The target was a DUF433 domain-containing protein from Cyanophyceae.

Target sequence: MRVAQIVMDYLAYGWSVEEMCRQHPYLTYSEAHATMGYYFDHQEEIDQEIKQEWEQVQESIKESVPSPFYSRMKAKGLL

Starting minibinder sequence: NSEAEKLVKLLILIVLAGELIEKISPKRAERFLRYNLSRALRSYGNVDVDLIRFIASNIDSPFIREIFEEELERFLSQ

Predicted structure:
Amino acid sequence: MRVAQIVMDYLAYGWSVEEMCRQHPYLTYSEAHATMGYYFDHQEEIDQEIKQEWEQVQESIKESVPSPFYSRMKAKGLL
Amino acid sequence: NSEAEKLVKLLILIVLAGELIEKISPKRAERFLRYNLSRALRSYGNVDVDLIRFIASNIDSPFIREIFEEELERFLSQ
């Protein structure tokens, strides 16, 4: 989904619309502006969806079989 | 340093999540990893780069490790 990618680039890197277009050659200036406008018009909903995804993943980690990475980090006292 | 410890735990949790998501969709895992790693690295004022590089060296998935290292280098280059 191109809209989600543009929004996540903004949230992750703080890119201006100009920088988004440089990083994504097929993205037009008009599309980037429209996407950011859509984000700000629905900001609370979109931010909540991102938060819910993170929470769901954390629950999945608790329910999963520990990976070798998990075990090493726990053994080192980092987790 | 409490901030450095919080960051390390957060980075480890992001990698663990990436491992689970990668099994379902590598494309979704990449978006998740890039977003969350970038935000995590910039959320704390005190960063223990040696410890973060240690975390990277322990990542089993070459896919995840490359993304992790790229986001770390992007952060360090700013």
């Amino acid at each position: 989904m191109r809209v989600a990618q543009i929004v996540m680039d903004y949230l992750a890197y703080g890119w201006s619309v100009e920088e988004m277009c440089r990083q994504h050659p097929y993205l037009t200036y008009s599309e980037a502006h429209a996407t950011m406008g859509y984000y700000f018009d629905h900001q609370e909903e979109i931010d909540q969806e991102i938060k819910q995804e993170w929470e769901q993943v954390q629950e999945s980690i608790k329910e999963s079989v520990p990976s070798p990475f998990y075990s090493r980090m726990k053994a080192k006292g980092l987790l | 340093n409490s901030e450095a410890e919080k960051l390390v735990k957060l980075l480890i949790l992001i990698v663990l999540a990436g491992e689970l998501i990668e099994k379902i969709s590598p494309k979704r895992a990449e978006r998740f990893l890039r977003y969350n790693l970038s935000r995590a690295l910039r959320s704390y004022g005190n960063v223990d780069v040696d410890l973060i590089r240690f975390i990277a060296s322990n990542i089993d998935s070459p896919f995840i490790r490359e993304i992790f290292e790229e986001e770390l280098e992007r952060f360090l280059s700013q």

All structures, and every verdict on whether a swap strengthened, weakened or preserved binding, were computed rather than measured.

## Mutant 1: V15A+E19R

In the binder's first helix, Val15 rested against target Phe69 and Glu19 hydrogen-bonded to target Ser67. With V15A+E19R, computed binding went down sharply, so the starting design remained the running best. No reliable complex emerged, but trimming a nonpolar contact while reversing a nearby charge may have undermined this patch.

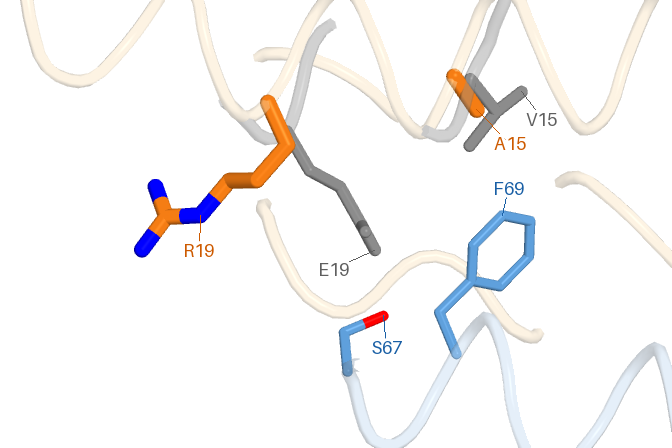
V15A+E19R beside target Ser67 and Phe69, with old side chains in gray, new ones in orange and target residues in blue. Only one of the repeated predictions is pictured each time, with dashes for its possible hydrogen bonds; the description keeps to bonds found in a majority of the models.

## Mutant 2: L51F+E71V

Binder Leu51, in the third helix, touched target Leu78, while Glu71, in the fourth, lay against target Tyr13 and hydrogen-bonded to it. L51F+E71V scored below the running best. The phenylalanine still reached Leu78, but the valine made no lasting contact, and binder Phe54 slipped off Leu78. Losing the bond to Tyr13 probably contributed.

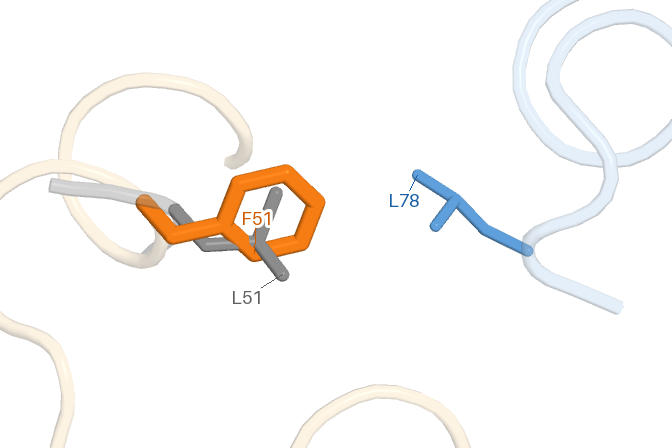
L51F near target Leu78, with the old binder overlaid on the new pose.

## Mutant 3: A17I+S38I

A17I+S38I enlarged two small binder residues. Ala17 had touched target Val57, and Ser38, in the second helix, had met target Ala12 and Tyr13, hydrogen-bonding to the Ala12 backbone. The predicted effect was strongly negative. The binder could not be placed with confidence, perhaps because one or both sites lacked room for isoleucine.

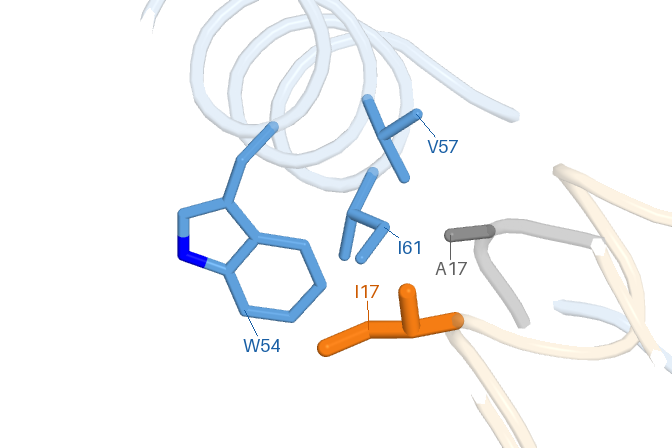
A17I among target Trp54, Val57 and Ile61.

## Mutant 4: L13N+R42K

Leu13, in the binder's first helix, leaned on target Trp54, while Arg42, in the second, only grazed target Ala12. Computed binding went up greatly with L13N+R42K, which became the running best.

The asparagine hydrogen-bonded to target Gln58 and the lysine to the Ala12 backbone. Binder Arg31, Asn36 and Ile59 also gained contacts with target Ala4, Trp54 and Phe69, respectively. The binder seemingly settled better across the whole site, though neither swap could be credited alone.

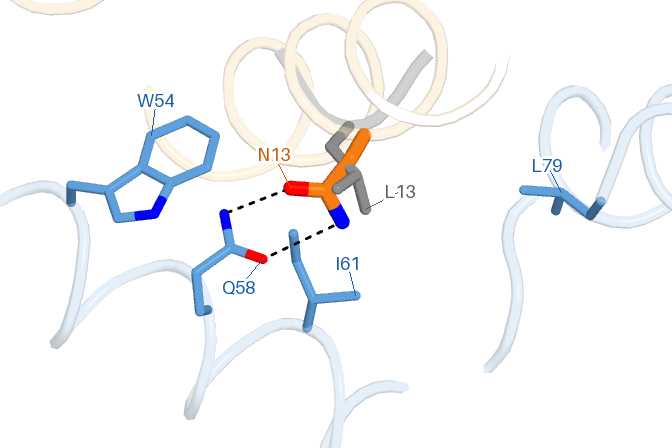
L13N among target Trp54, Gln58, Ile61 and Leu79.

## Mutant 5: V15M+R34Y

V15M+R34Y replaced binder Val15, which contacted target Phe69, and second-helix Arg34, which lay against target Tyr13. The modelled interface deteriorated markedly. Methionine kept the Phe69 contact and the new tyrosine hydrogen-bonded to target Asp9, but binder Asp60 lost its bond to the Phe69 backbone and binder Glu71 no longer packed against Tyr13. These disturbances may have outweighed the new bond.

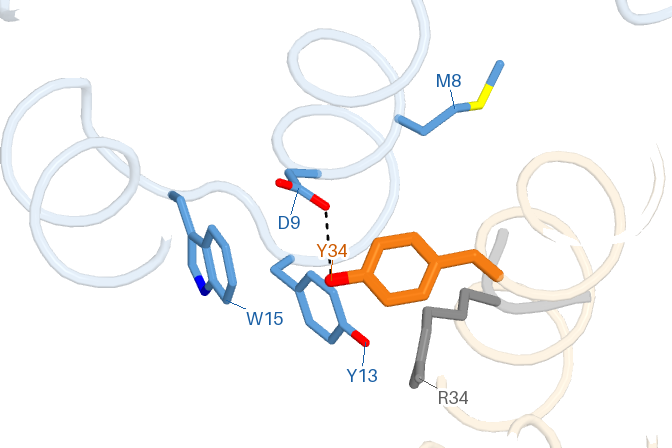
R34Y near target Met8, Asp9, Tyr13 and Trp15.

## Mutant 6: I52L+F54E

In the binder's third helix, Ile52 had no regular partner on the target, whereas Phe54 covered target Lys76 and Leu78. I52L+F54E scored far below the running best. The new leucine remained uninvolved, and the glutamate formed a salt bridge with Lys76 but left Leu78. Because water competes for charged groups, an ion pair was probably a poor substitute for the ring's nonpolar packing.

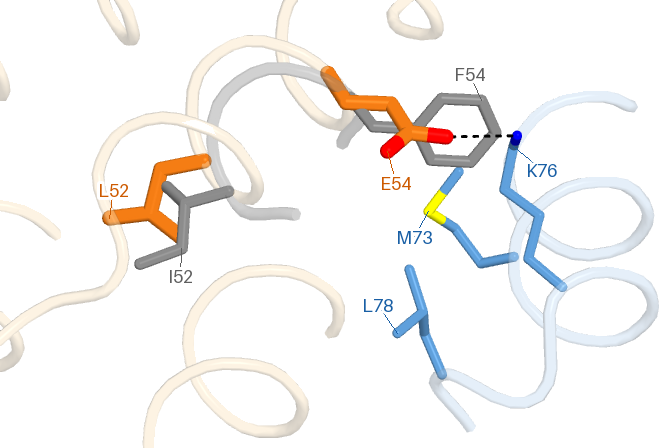
I52L+F54E with target Met73, Lys76 and Leu78.

## Mutant 7: N13Q+N46E

N13Q+N46E lengthened binder Asn13, the partner of target Gln58, and put a charge on loop residue Asn46, which had no stable target contact. Computed binding was essentially unchanged, and the running best was kept. The glutamine only brushed its target neighbours, and the glutamate found no partner. The bond to Gln58 therefore looked dispensable, and unlikely to be the whole explanation for mutant 4.

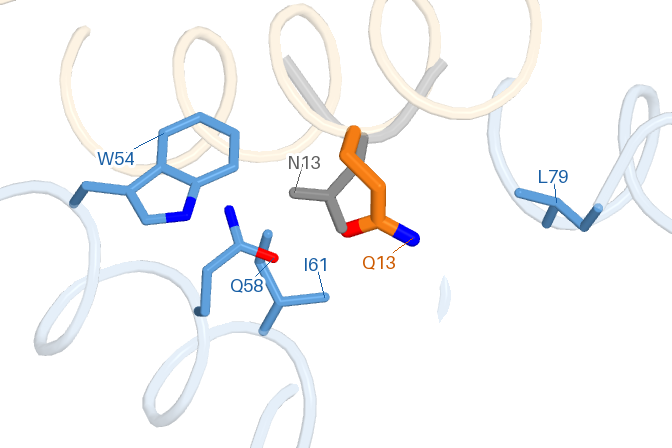
N13Q among target Trp54, Gln58, Ile61 and Leu79.

## Mutant 8: N13K+L16D+R74K

Binder Asn13 bonded to target Gln58, nearby Leu16 nestled among target Ile61, Phe69 and Tyr70, and fourth-helix Arg74 lay against target Tyr13. N13K+L16D+R74K was expected to reduce affinity severely. No trustworthy pose remained to inspect. The likeliest cause was the aspartate, since burying a charge among hydrophobic side chains is costly.

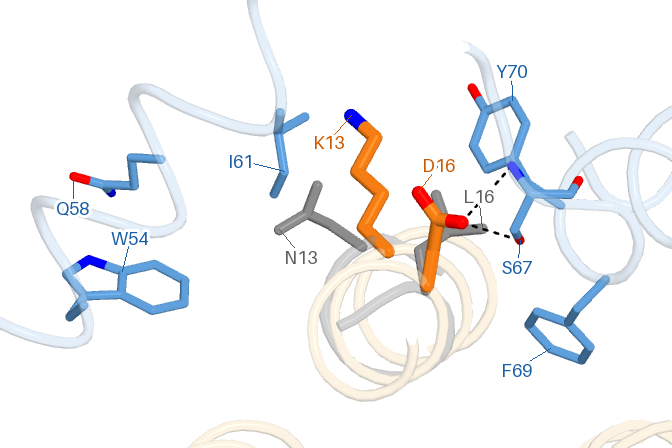
N13K+L16D with target Trp54, Gln58, Ile61, Ser67, Phe69 and Tyr70.

## Mutant 9: V15D+E19N

V15D+E19N changed binder Val15 and Glu19, the partners of target Phe69 and Ser67. Computed binding went down steeply. The aspartate still lay against Phe69, but the shorter asparagine lost Ser67, and binder Leu16 came away from Phe69. A carboxylate beside an aromatic ring and a missing hydrogen bond could both have hurt.

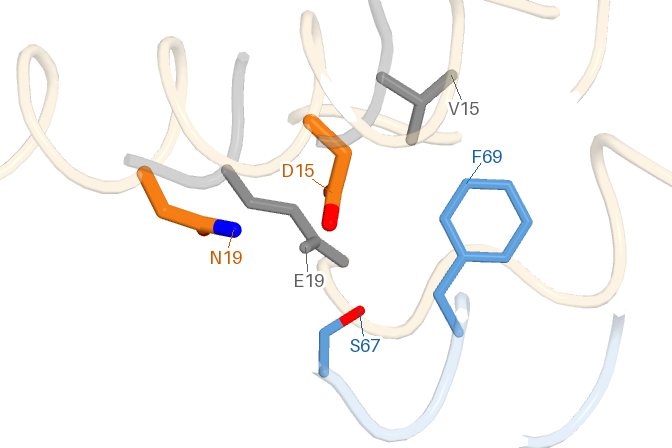
V15D+E19N beside target Ser67 and Phe69.

## Mutant 10: V15W+L16E

Binder Val15 and Leu16 both touched target Phe69, with Leu16 also reaching target Ile61 and Tyr70. V15W+L16E had a large negative predicted effect. Its placement on the target was uncertain, but a bulky ring and a charge plausibly suited this hydrophobic patch poorly.

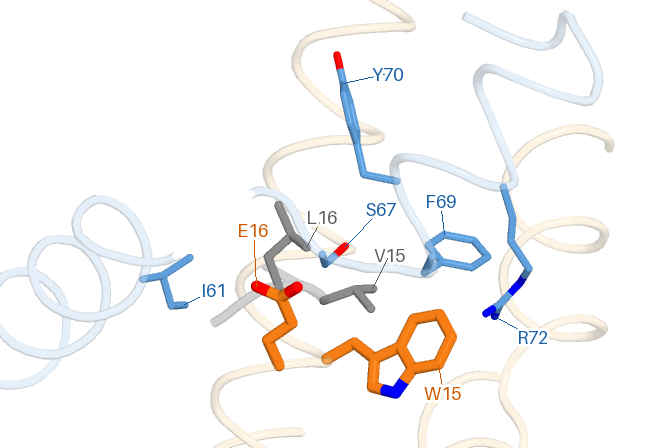
V15W+L16E with target Ile61, Ser67, Phe69, Tyr70 and Arg72.

## Mutant 11: F54L+E71K

F54L+E71K altered binder Phe54, which spanned target Lys76 and Leu78, and binder Glu71, which bonded to target Tyr13. The mutant scored well below the running best. The leucine held only Lys76. The new lysine bonded to the backbone of target Ala12, while binder Lys42 lost its own bond there. The exchange apparently did little to offset reduced contact with Leu78 and Tyr13.

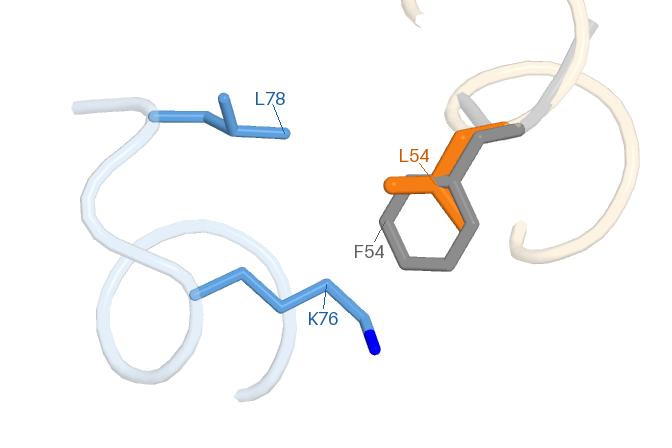
F54L near target Lys76 and Leu78, with the old binder overlaid on the new pose.

## Mutant 12: L16S+Y44F

Binder Leu16 sat among target Ile61, Phe69 and Tyr70, while Tyr44, in a binder loop, made no persistent target contact. With L16S+Y44F, the modelled interface deteriorated badly. The serine merely skimmed the patch, the phenylalanine stayed out of contact, and binder Asn58 and Asp60 lost hydrogen bonds to the target. This suggested that position 16 needed nonpolar bulk, and that being uncharged was not enough.

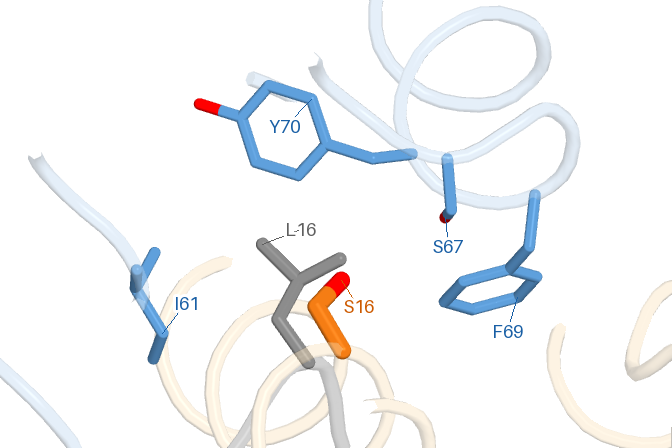
L16S among target Ile61, Ser67, Phe69 and Tyr70.

## Mutant 13: I14Y+L51V

I14Y+L51V enlarged the binder's first-helix Ile14, against target Trp54, and shortened its Leu51, against target Leu78. Computed binding went down heavily. Both new residues kept those partners, but binder Leu10 and Asn36 lost Trp54. The tyrosine may have crowded its neighbours off the ring, although the smaller valine could also have mattered.

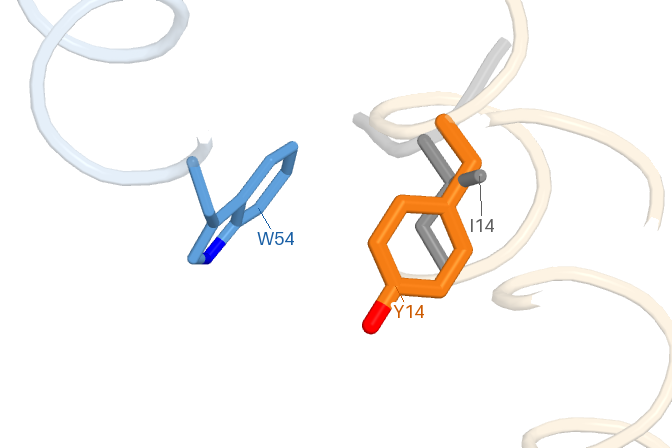
I14Y beside target Trp54.

## Mutant 14: A17G+Y35F

Binder Ala17 touched target Val57, and Tyr35, in the second helix, sat against target Met8, Leu11 and Ile50. The predicted effect of A17G+Y35F was positive, and both swaps joined the running best.

Phenylalanine kept the same partners, which probably suited a ring without a polar hydroxyl. Glycine made only glancing contact but may have let the helix shift, as binder Leu20 gained target Ser64. The improvement came even though binder Arg28 lost its salt bridge to target Glu53 in this model.

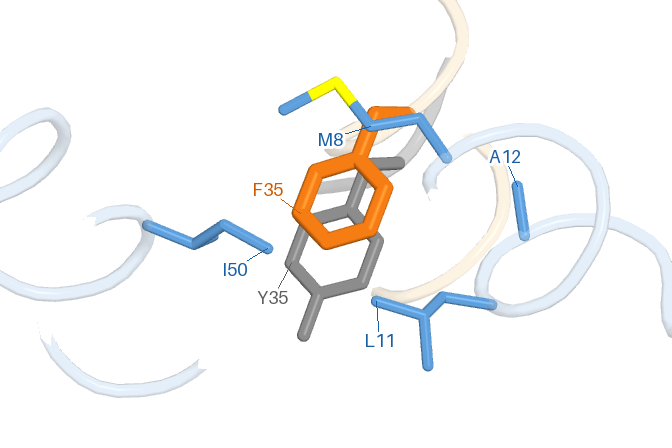
Y35F among target Met8, Leu11, Ala12 and Ile50.

## Mutant 15: L37I+S38A+R39M

Along the binder's second helix, Leu37 had no consistent target contact, Ser38 touched target Tyr13, and Arg39 hydrogen-bonded to the backbone of target Leu11. L37I+S38A+R39M was expected to enhance affinity and became the running best.

The isoleucine stayed uninvolved, the alanine kept Tyr13, and the methionine lay across target Leu11 and Ala12. Binder Lys42 picked up a bond to the Leu11 backbone, so the gain may have come from adding nonpolar packing while keeping that backbone paired.

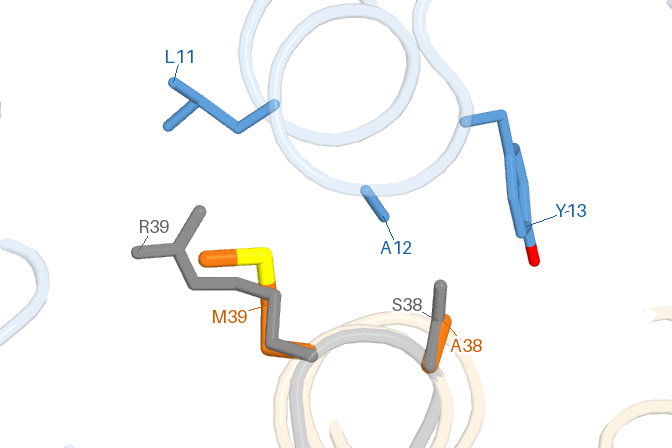
S38A+R39M beside target Leu11, Ala12 and Tyr13.

## Mutant 16: A38V+L51K

A38V+L51K replaced binder Ala38, against target Tyr13, and binder Leu51, against target Leu78. Computed binding went down. The valine touched target Ala12 as well as Tyr13, but binder Met39 lost Ala12, and the lysine did not hold Leu78. Crowding at one site and lost hydrophobic contact at the other were both plausible causes.

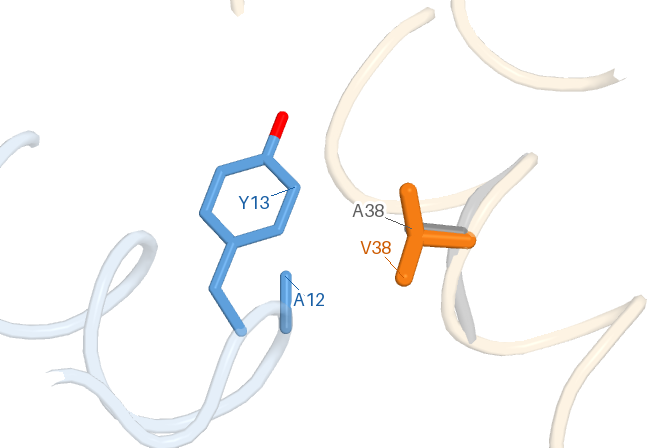
A38V beside target Ala12 and Tyr13.

## The final design and what the target wanted

Mutant 15 was the best overall. It carried L13N+A17G+Y35F+L37I+S38A+R39M+R42K and scored far above the starting design, with a confidently predicted interface.

Final sequence: NSEAEKLVKLLINIVLGGELIEKISPKRAERFLRFNIAMALKSYGNVDVDLIRFIASNIDSPFIREIFEEELERFLSQ

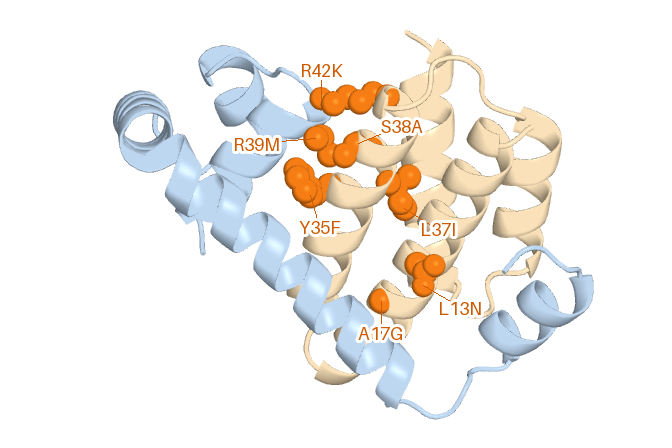
The final complex, with the target in pale blue, the binder in pale orange and side chains that differ from the start as orange spheres.

The predictions favored a closely fitted hydrophobic core. Aliphatic binder residues Ile12, Val15, Leu16 and Ile55 surrounded target Phe69; binder Leu10, Ile14 and Phe32 met target Trp54; and binder Leu51 and Phe54 covered target Leu78. Against the target's stretch from Met8 to Tyr13, the preferred binder combination was phenylalanine at 35, a small residue at 38 and methionine at 39.

Polar contacts framed this core. Binder Glu19 bonded to target Ser67, Lys42 to the target backbone at Leu11 and Ala12, Asn58 and Asp60 to target Arg72, and Glu71 to target Tyr13. The salt bridge from binder Arg28 to target Glu53 was also present in the final model. Binder position 13 accepted either asparagine or glutamine.

The predictions disfavored mutants that resized or charged binder Val15, made Leu16 polar, added bulk at 14, 17 or 38, or replaced Glu19, Leu51, Phe54 or Glu71. Because swaps always came in groups, each of these preferences remained an inference. A new hydrogen bond or salt bridge was often not enough when established packing was lost with it.